How does a nanobody grip a site built largely from β-strands, where backbone groups that need hydrogen-bond partners lie among both greasy and acidic side chains? That is the chemical problem posed by this surface of the sporulation protein YabP from Eubacteriales.

Target sequence: MDDIKAAKTKPHSINLEGREKLYITGITDVDSFNDTTVIVGTQMGELVIKGEELSISNLDVENGDVMIKGLIHSMVYESKAVNKSEKGFFKSLFK

Starting nanobody: QVQLVESGGGLVQAGGSLRLSCAASGSTSSIKLMGWYRQAPGKQRDFLAVILGNSQTNYADSVKGRFTISRDNAKNTAYLQMNSLKVEDTAVYYCAALKRGELRSSYWGQGTQVTVSS

Predicted structure:
């Protein structure tokens, strides 16, 4: 299918169904996972997912897709994804 | 830069066990995760299990309790212990690895056939 071939260039997106099924595209890395926390790298930055009984039900590292099941509590992007000026700002606060 | 070679497939009777191995070679120092997948004829590739370098693991529901993923970081090898095999487990089994980099760096083996007979 043509849509499958185009998915390799697809931007980052999130689709959450019923707070129990989470589809993510545009991942670039999988940093950590357990039953309460999943951390993935995305084109738009590191994404931290918190919840209960979390599991990865599908991981397509070639196309950059992941499906997570479990009760989703939060999804938070970390600041390192946006640009270097934000990282420099935080460093300057600690000098 | 990374090559993956699966081994340990073959013919086994239902109820039996097999252990698959996936040896990684080449530029292996930045491999972050290794995983197992399978594809039966006419079906989509199924995710089975994944393991990180820190030994965190995750399993698809269809194999939880029957399959165990492990890895030997010194040998850059992942294993899939498959117990209580069923005819439905018949498939080509693939190993995959994800390597950190500026671009997505994923690698796949050629696959090993597992056939479960009744």

Every structure and every shift in binding described here is a computed prediction, unconfirmed by measurement. Residues are numbered sequentially along each chain, not by an antibody scheme. Each design is made from, and compared with, the best so far, called the template. Substitutions are always in the binder, and target residues are marked as such.

Problem: N58S shortens a polar side chain in CDR2. The starting nanobody cannot be placed reliably on the target, so Asn58 has no assignable contacts. What does serine do?

Solution: The design ranks far better and becomes the template. Ser58 rests against target Phe33 and Ile56 and hydrogen-bonds to the latter's backbone. A small hydroxyl side chain probably lets CDR2 approach the strand closely.

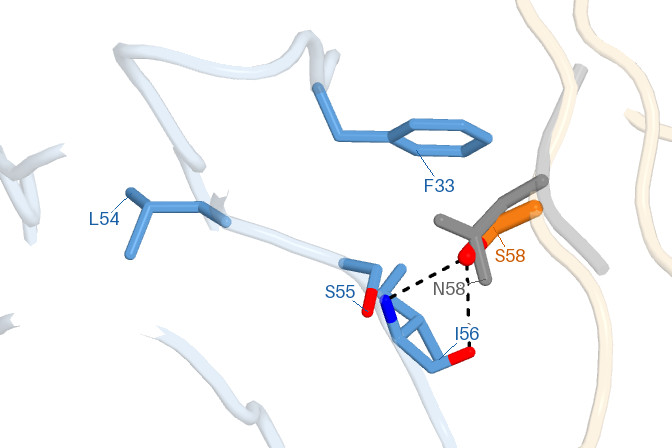
N58S beside target Phe33, Leu54, Ser55 and Ile56, with the old side chain gray, the new one orange and target residues blue. The close-ups each come from a single predicted structure, whose polar contacts are dashed; some don't hold up in repeat predictions, and the text doesn't count them.

Problem: S29F+S58N changes Ser29 in CDR1, which has no lasting target contact, and Ser58, which meets target Phe33 and Ile56. How does the pair fare?

Solution: Computed binding goes down sharply, and the template stays. Phe29 finds no stable partner. Asn58 keeps serine's contacts and adds target Ser55, while binder Lys32 and Gln56 also gain contacts, so the contacts do not explain the drop.

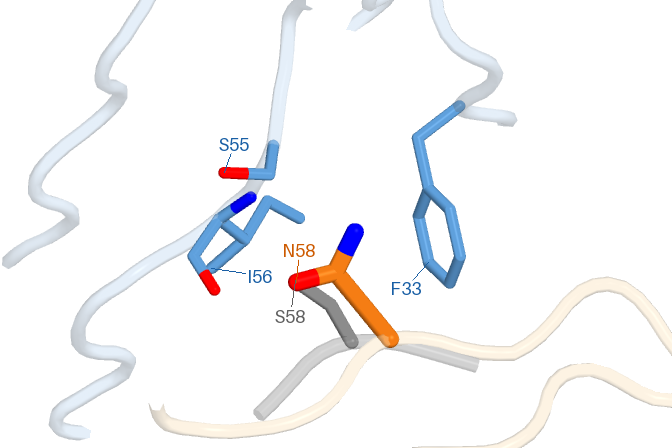
S58N with target Phe33, Ser55 and Ile56.

Problem: Q56N+T57S trims neighbouring CDR2 residues. Gln56 lies against target Phe33, which Thr57 only grazes. What follows?

Solution: This design outperforms the template in silico, and both substitutions are carried forward. Asn56 stays against target Phe33 and adds a hydrogen bond to its backbone, while Ser57 remains peripheral. Binder Leu98 gains packing on target Val61, though binder Ser58, Ser106 and Trp108 lose some packing. The shorter amide may suit the backbone better, but neither substitution is isolated.

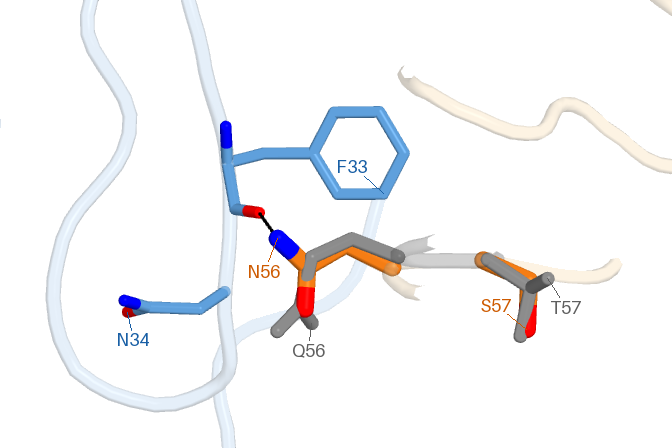
Q56N+T57S near target Phe33 and Asn34.

Problem: E102G removes an acidic CDR3 side chain from a residue that only brushes target Thr28. Does it matter?

Solution: The design ranks about the same, so Glu102 stays. Gly102 is equally marginal. Binder Gly101 loses its hydrogen bond to target Asp29, while binder Lys32 gains one to the backbone of target Val30. The glutamate side chain appears to contribute little.

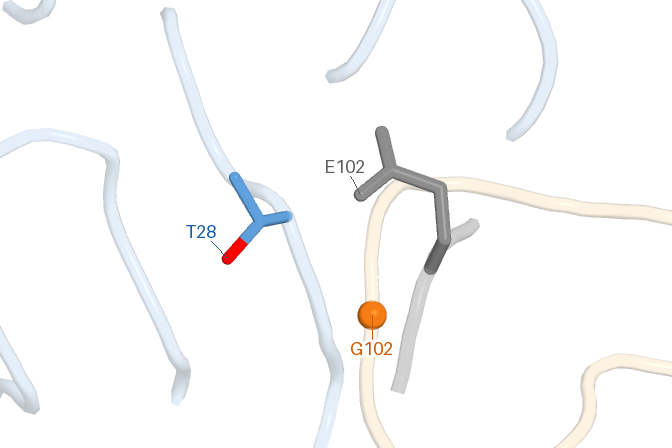
E102G beside target Thr28.

Problem: N56Y+Y59W enlarges two CDR2 residues. Asn56 hydrogen-bonds to the backbone of target Phe33, and Tyr59 skims target Ile56 and Ser57. Which way does the prediction move?

Solution: Computed binding goes down. Tyr56 lies against target Phe33 and Asn34 without the backbone bond, and Trp59 remains at the margin. Added packing may not repay the lost bond, although either substitution could contribute.

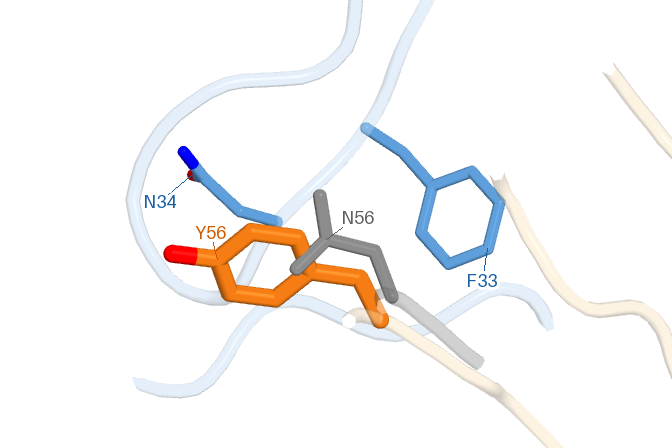
N56Y with target Phe33 and Asn34.

Problem: L103R puts a charge in CDR3, where Leu103 nestles against target Ile27, Thr28 and Val61 and pairs backbone to backbone with that threonine. What is the effect?

Solution: The variant is expected to be a much weaker binder. Arg103 holds no lasting contact, and binder Gly101 and Leu98 lose theirs, despite gains elsewhere. A long, charged side chain probably cannot settle on this largely nonpolar patch, loosening the neighbouring backbone too.

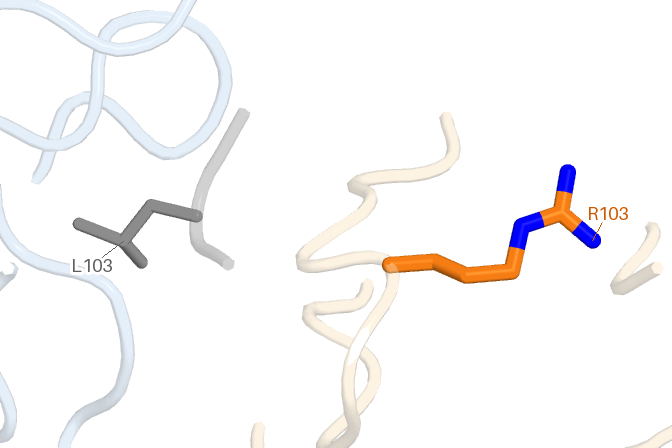
L103R, with the old binder laid onto the new pose.

Problem: S58L+G101S alters Ser58, now against target Ser55 and Ile56 and bonded to the latter's backbone, and Gly101, whose backbone bonds to target Asp29. How does it rank?

Solution: It ranks far worse, and no reliable complex emerges. Leucine has no hydroxyl to offer, and serine allows fewer backbone shapes than glycine, so either substitution could be responsible.

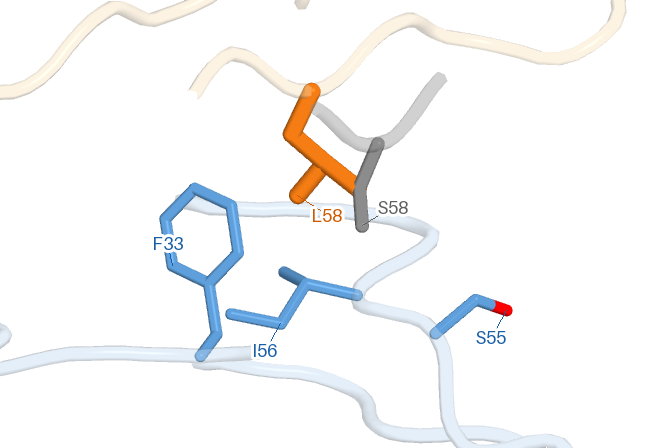
S58L near target Phe33, Ser55 and Ile56.

Problem: I51F+S58L pairs the same replacement of the hydrogen-bonding Ser58 with a ring at Ile51, which hardly reaches target Phe33. What happens in this combination?

Solution: The design underperforms badly in silico and has no dependable placement. Suspicion falls on the shared Leu58, although Phe51 might also disturb CDR2.

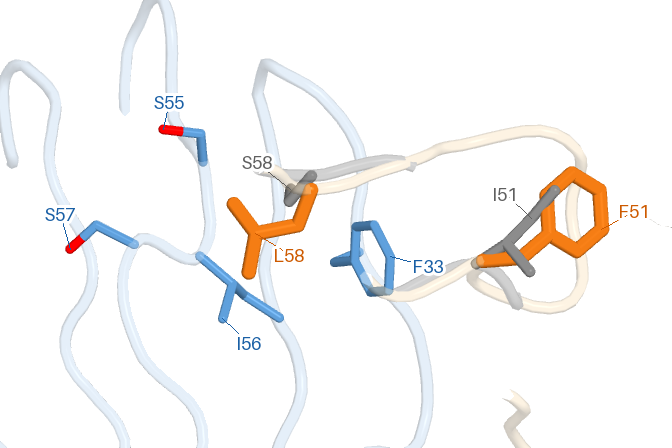
I51F+S58L laid onto the earlier design's pose, with target Phe33, Ser55, Ile56 and Ser57.

Problem: N56S exchanges an amide for a hydroxyl. Asn56 both touches target Phe33 and bonds to its backbone. How does serine compare?

Solution: It ranks worse. Ser56 only grazes target Phe33 and Asn34. Binder Leu33 and Leu98 lose packing, though binder Lys32 gains a hydrogen bond. Serine seems too short to reach the backbone as asparagine does.

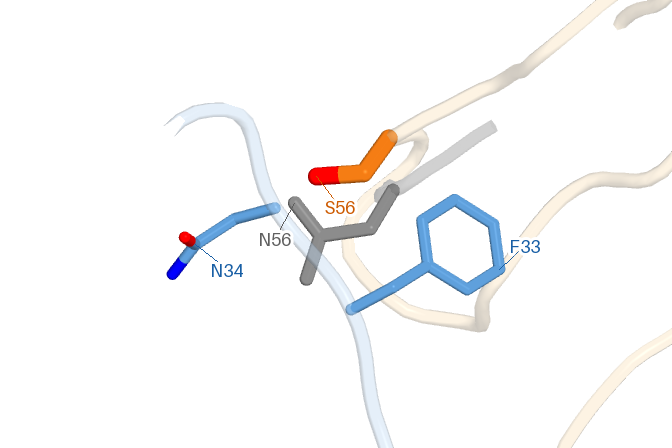
N56S beside target Phe33 and Asn34.

Problem: L33F makes a CDR1 residue aromatic. Leu33 sits against target Val30 and Phe33. What does the ring change?

Solution: Computed binding goes down. The new phenylalanine touches the same target residues, so contacts alone give no explanation. The smaller, branched leucine may simply fit the space better than a flat ring.

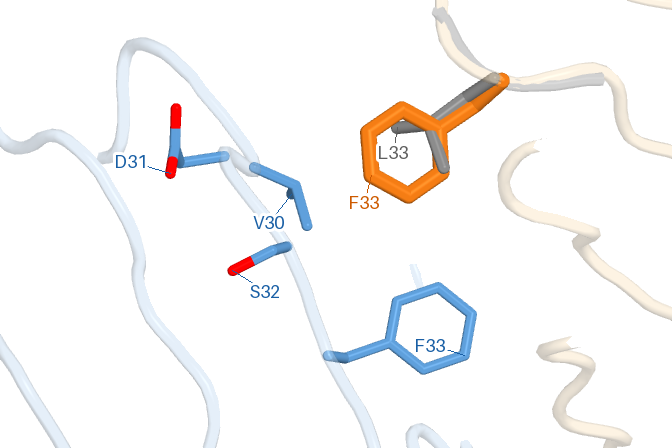
L33F with target Val30, Asp31, Ser32 and Phe33.

Problem: S58L now comes alone, replacing the serine that meets target Ser55 and Ile56. What is its own effect?

Solution: The design ranks far worse and cannot be placed with confidence. Leu58 is thus enough to cause a large loss, probably because it adds bulk while removing the hydrogen bond to the backbone of target Ile56.

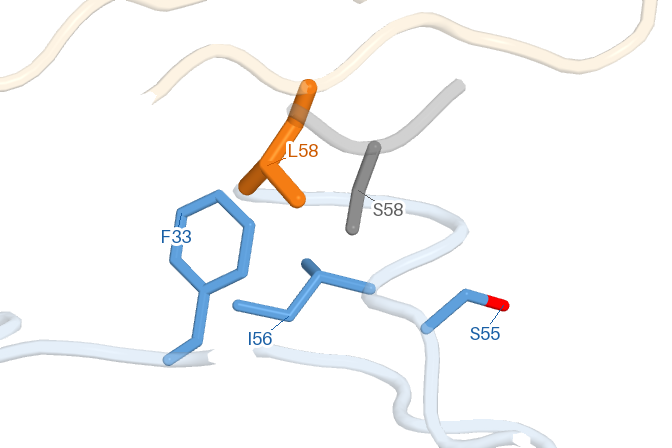
S58L beside target Phe33, Ser55 and Ile56.

Problem: S58N returns the starting amide to the position where serine bonds to the backbone of target Ile56. How does it do in the present template?

Solution: It underperforms in silico. Asn58 keeps that bond, adds another to target Ser55 and touches target Phe33, so lost contacts are not the explanation. Accommodating the larger side chain may cost more than its extra contacts return.

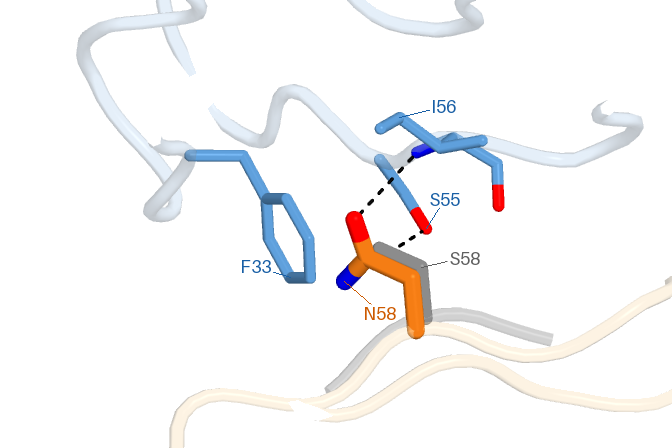
S58N among target Phe33, Ser55 and Ile56.

Problem: S58T+L103I makes two conservative exchanges. Ser58 adjoins target Ser55 and Ile56, while Leu103 covers target Ile27, Thr28 and Val61. What is predicted?

Solution: A much weaker binder is expected. Both hydrogen bonds to the target backbone survive, Ile103 keeps leucine's partners, and Thr58 trades target Ser55 for Phe33. These contacts do not account for the loss. Both new side chains branch next to the backbone, which might strain the fit at either position.

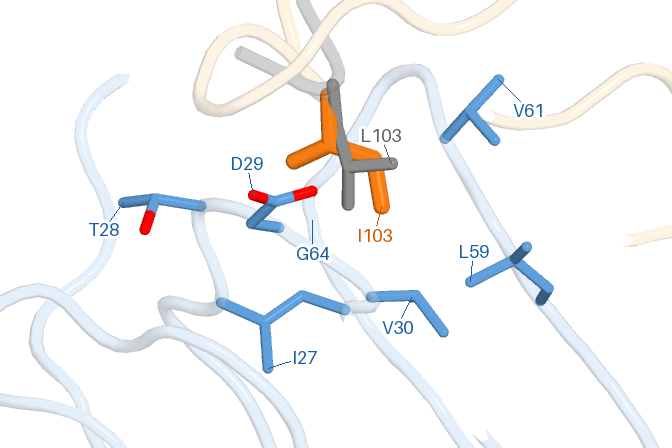
L103I with target residues including Ile27, Thr28 and Val61.

Problem: S58D+G101N puts an acid and an amide at the positions that hydrogen-bond to target Ile56 and Asp29, respectively. How does the complex respond?

Solution: Computed binding goes down steeply, and the nanobody adopts a different pose. Asp58 forms salt bridges with target Lys87 and Lys91, while Asn101 has no stable partner. One or both substitutions probably disfavor the original site, and the new charge pairs do not compensate.

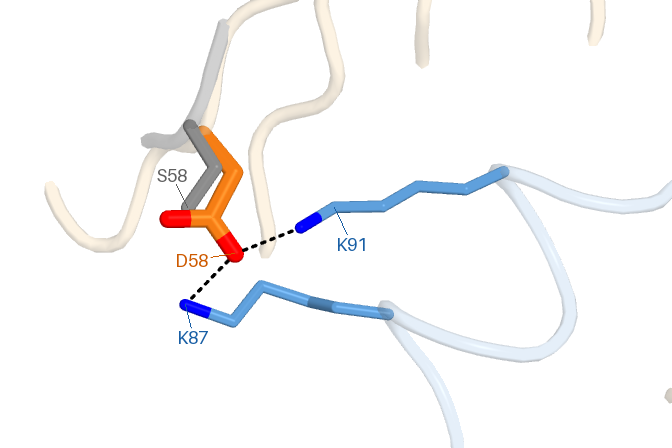
S58D with target Lys87 and Lys91, the old binder laid onto the new pose.

Problem: L33R+S106A changes Leu33, which rests on target Val30 and Phe33, and Ser106 in CDR3, which skims target Val61. What results?

Solution: The design ranks far worse, with no trustworthy pose. Although acidic target residues lie nearby, arginine probably suits leucine's nonpolar partners poorly. A contribution from Ala106 cannot be excluded.

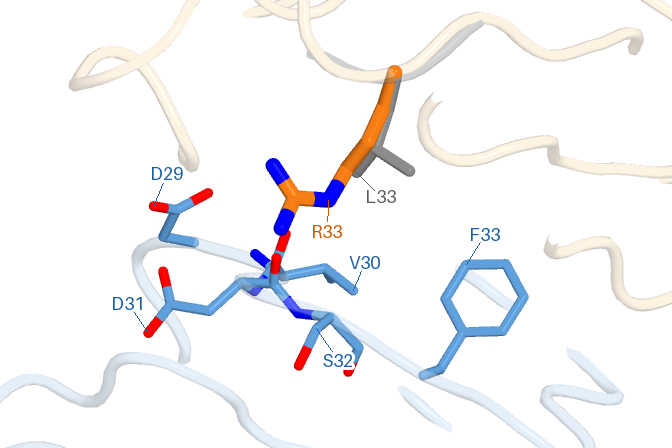
L33R laid onto the earlier design's pose, with target Asp29 through Phe33.

Problem: I51F+N56T replaces Ile51, at the fringe of target Phe33, and Asn56, which bonds to that residue's backbone. Where does this pair stand?

Solution: It underperforms the template by a wide margin in silico. Phe51 makes no persistent contact, and Thr56 touches target Phe33 without the hydrogen bond. This fits a preference for asparagine at binder position 56, though Phe51 may share the responsibility.

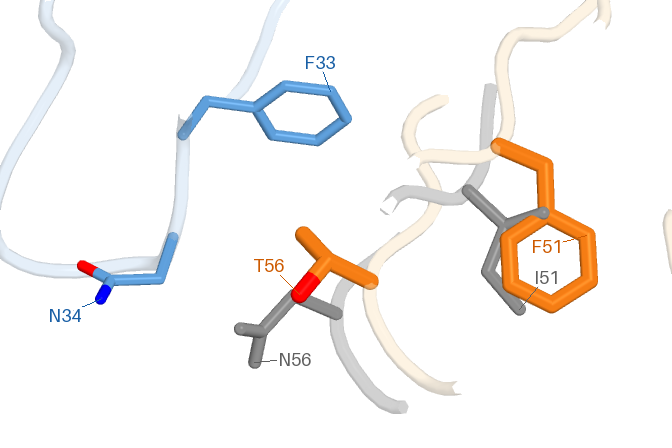
I51F+N56T near target Phe33 and Asn34.

Problem: V50Q+S58W changes Val50 in CDR2, which leans on target Phe33, and Ser58, next to target Ser55 and Ile56. What do an amide and an indole do here?

Solution: Computed binding goes down greatly, and no settled arrangement is found. Tryptophan is probably too large for position 58, and glutamine brings polarity to a hydrophobic contact, but their effects cannot be separated.

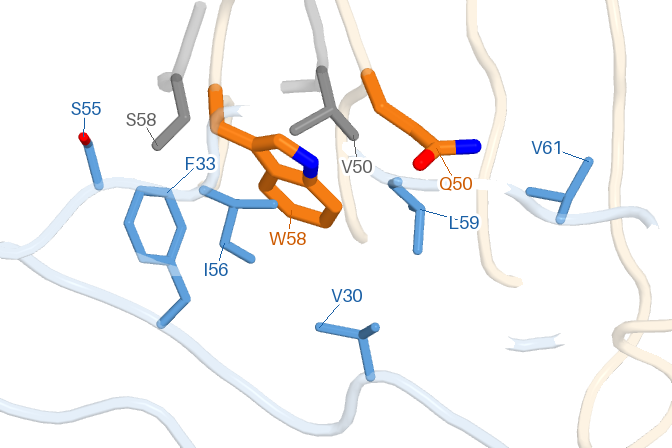
V50Q+S58W with target residues including Phe33, Ile56 and Leu59.

Problem: L33Y offers a ring with a hydroxyl where Leu33 meets target Val30 and Phe33. How does tyrosine fare?

Solution: The variant is expected to be a weaker binder. Tyr33 keeps those partners and adds hydrogen bonds to the backbone of target Val30, Asp31 and Ser32. As with phenylalanine, the contacts do not explain the decline, and a poorer fit of the ring is the likely common cause.

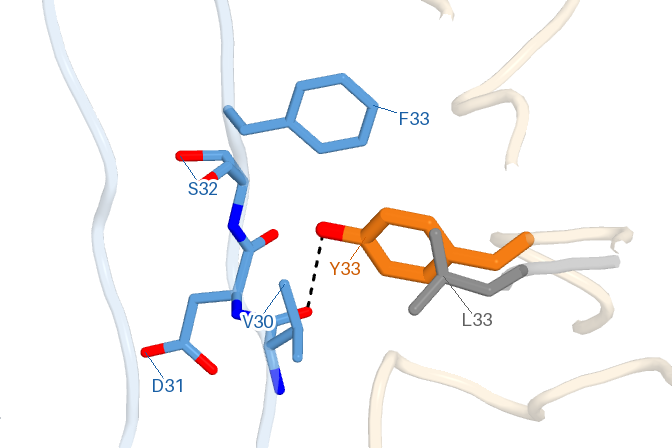
L33Y beside target Val30, Asp31, Ser32 and Phe33.

Problem: K32H+L98S replaces Lys32 in CDR1, which forms salt bridges with target Asp29 and Asp31, and Leu98 in CDR3, which lies against target Val61. What is the outcome?

Solution: The design ranks better and becomes the template. His32 rests on target Asp31 and hydrogen-bonds to the backbone of target Val30 and Asp31, while Ser98 has no lasting contact. Binder Leu33 and Val50 now reach target Leu59, and binder Ser58 regains target Phe33. Backbone bonds and closer packing may outweigh the salt bridges, but neither substitution can be credited alone.

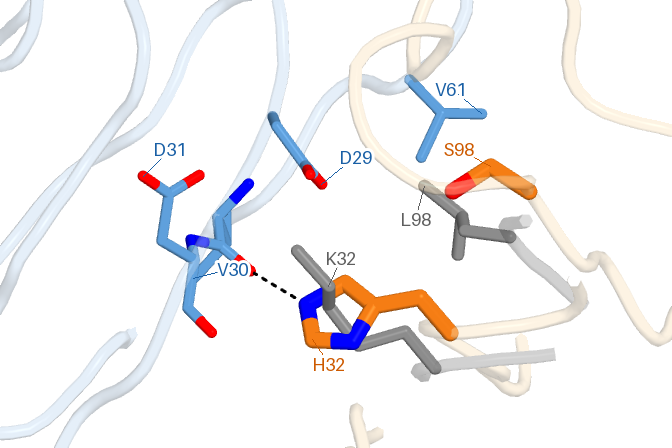
K32H+L98S with target Asp29, Val30, Asp31 and Val61.

This last template is the best design overall. It carries K32H+Q56N+T57S+N58S+L98S, ranks far better than the start and has a confidently predicted interface.

Final sequence: QVQLVESGGGLVQAGGSLRLSCAASGSTSSIHLMGWYRQAPGKQRDFLAVILGNSNSSYADSVKGRFTISRDNAKNTAYLQMNSLKVEDTAVYYCAASKRGELRSSYWGQGTQVTVSS

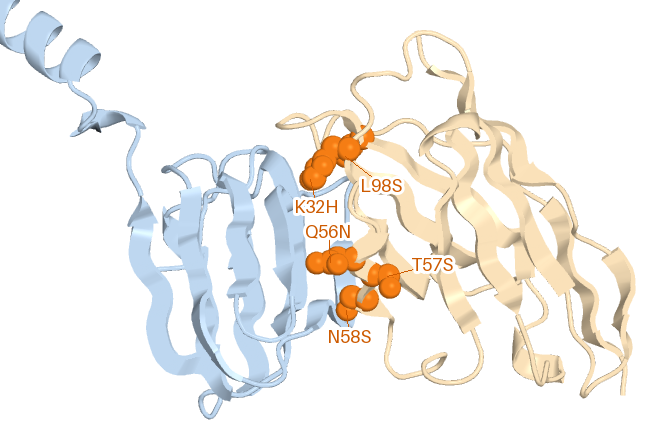
The whole final complex, with the target pale blue, the binder pale orange and side chains that differ from the start as orange spheres.

The predictions favor a binder that hydrogen-bonds to this target's backbone with side chains of closely matched size. In CDR2, that means a small serine at 58 for target Ile56 and an asparagine at 56 for target Phe33. Histidine at 32, tested only alongside serine at 98, extends the pattern to target Val30 and Asp31. The CDR3 backbone from Gly101 to Leu103 bonds to target Thr28 and Asp29, with little apparent need for a side chain at 102.

For packing, the predictions favor leucine at binder position 33, against target Val30 and Leu59, and at 103, against target Ile27 and Val61. Binder Phe47, Val50, Leu52 and Trp108 add further packing, while binder Tyr37 and Arg104 supply hydrogen bonds and binder Asp61 pairs with target Lys69, though none of these is varied alone.

The models disfavor anything larger than serine at binder position 58, rings at 33, arginine in place of either interface leucine, and replacements at 56 that give up the backbone bond. On this surface, extra contacts alone do not raise predicted binding, and fit appears to matter more.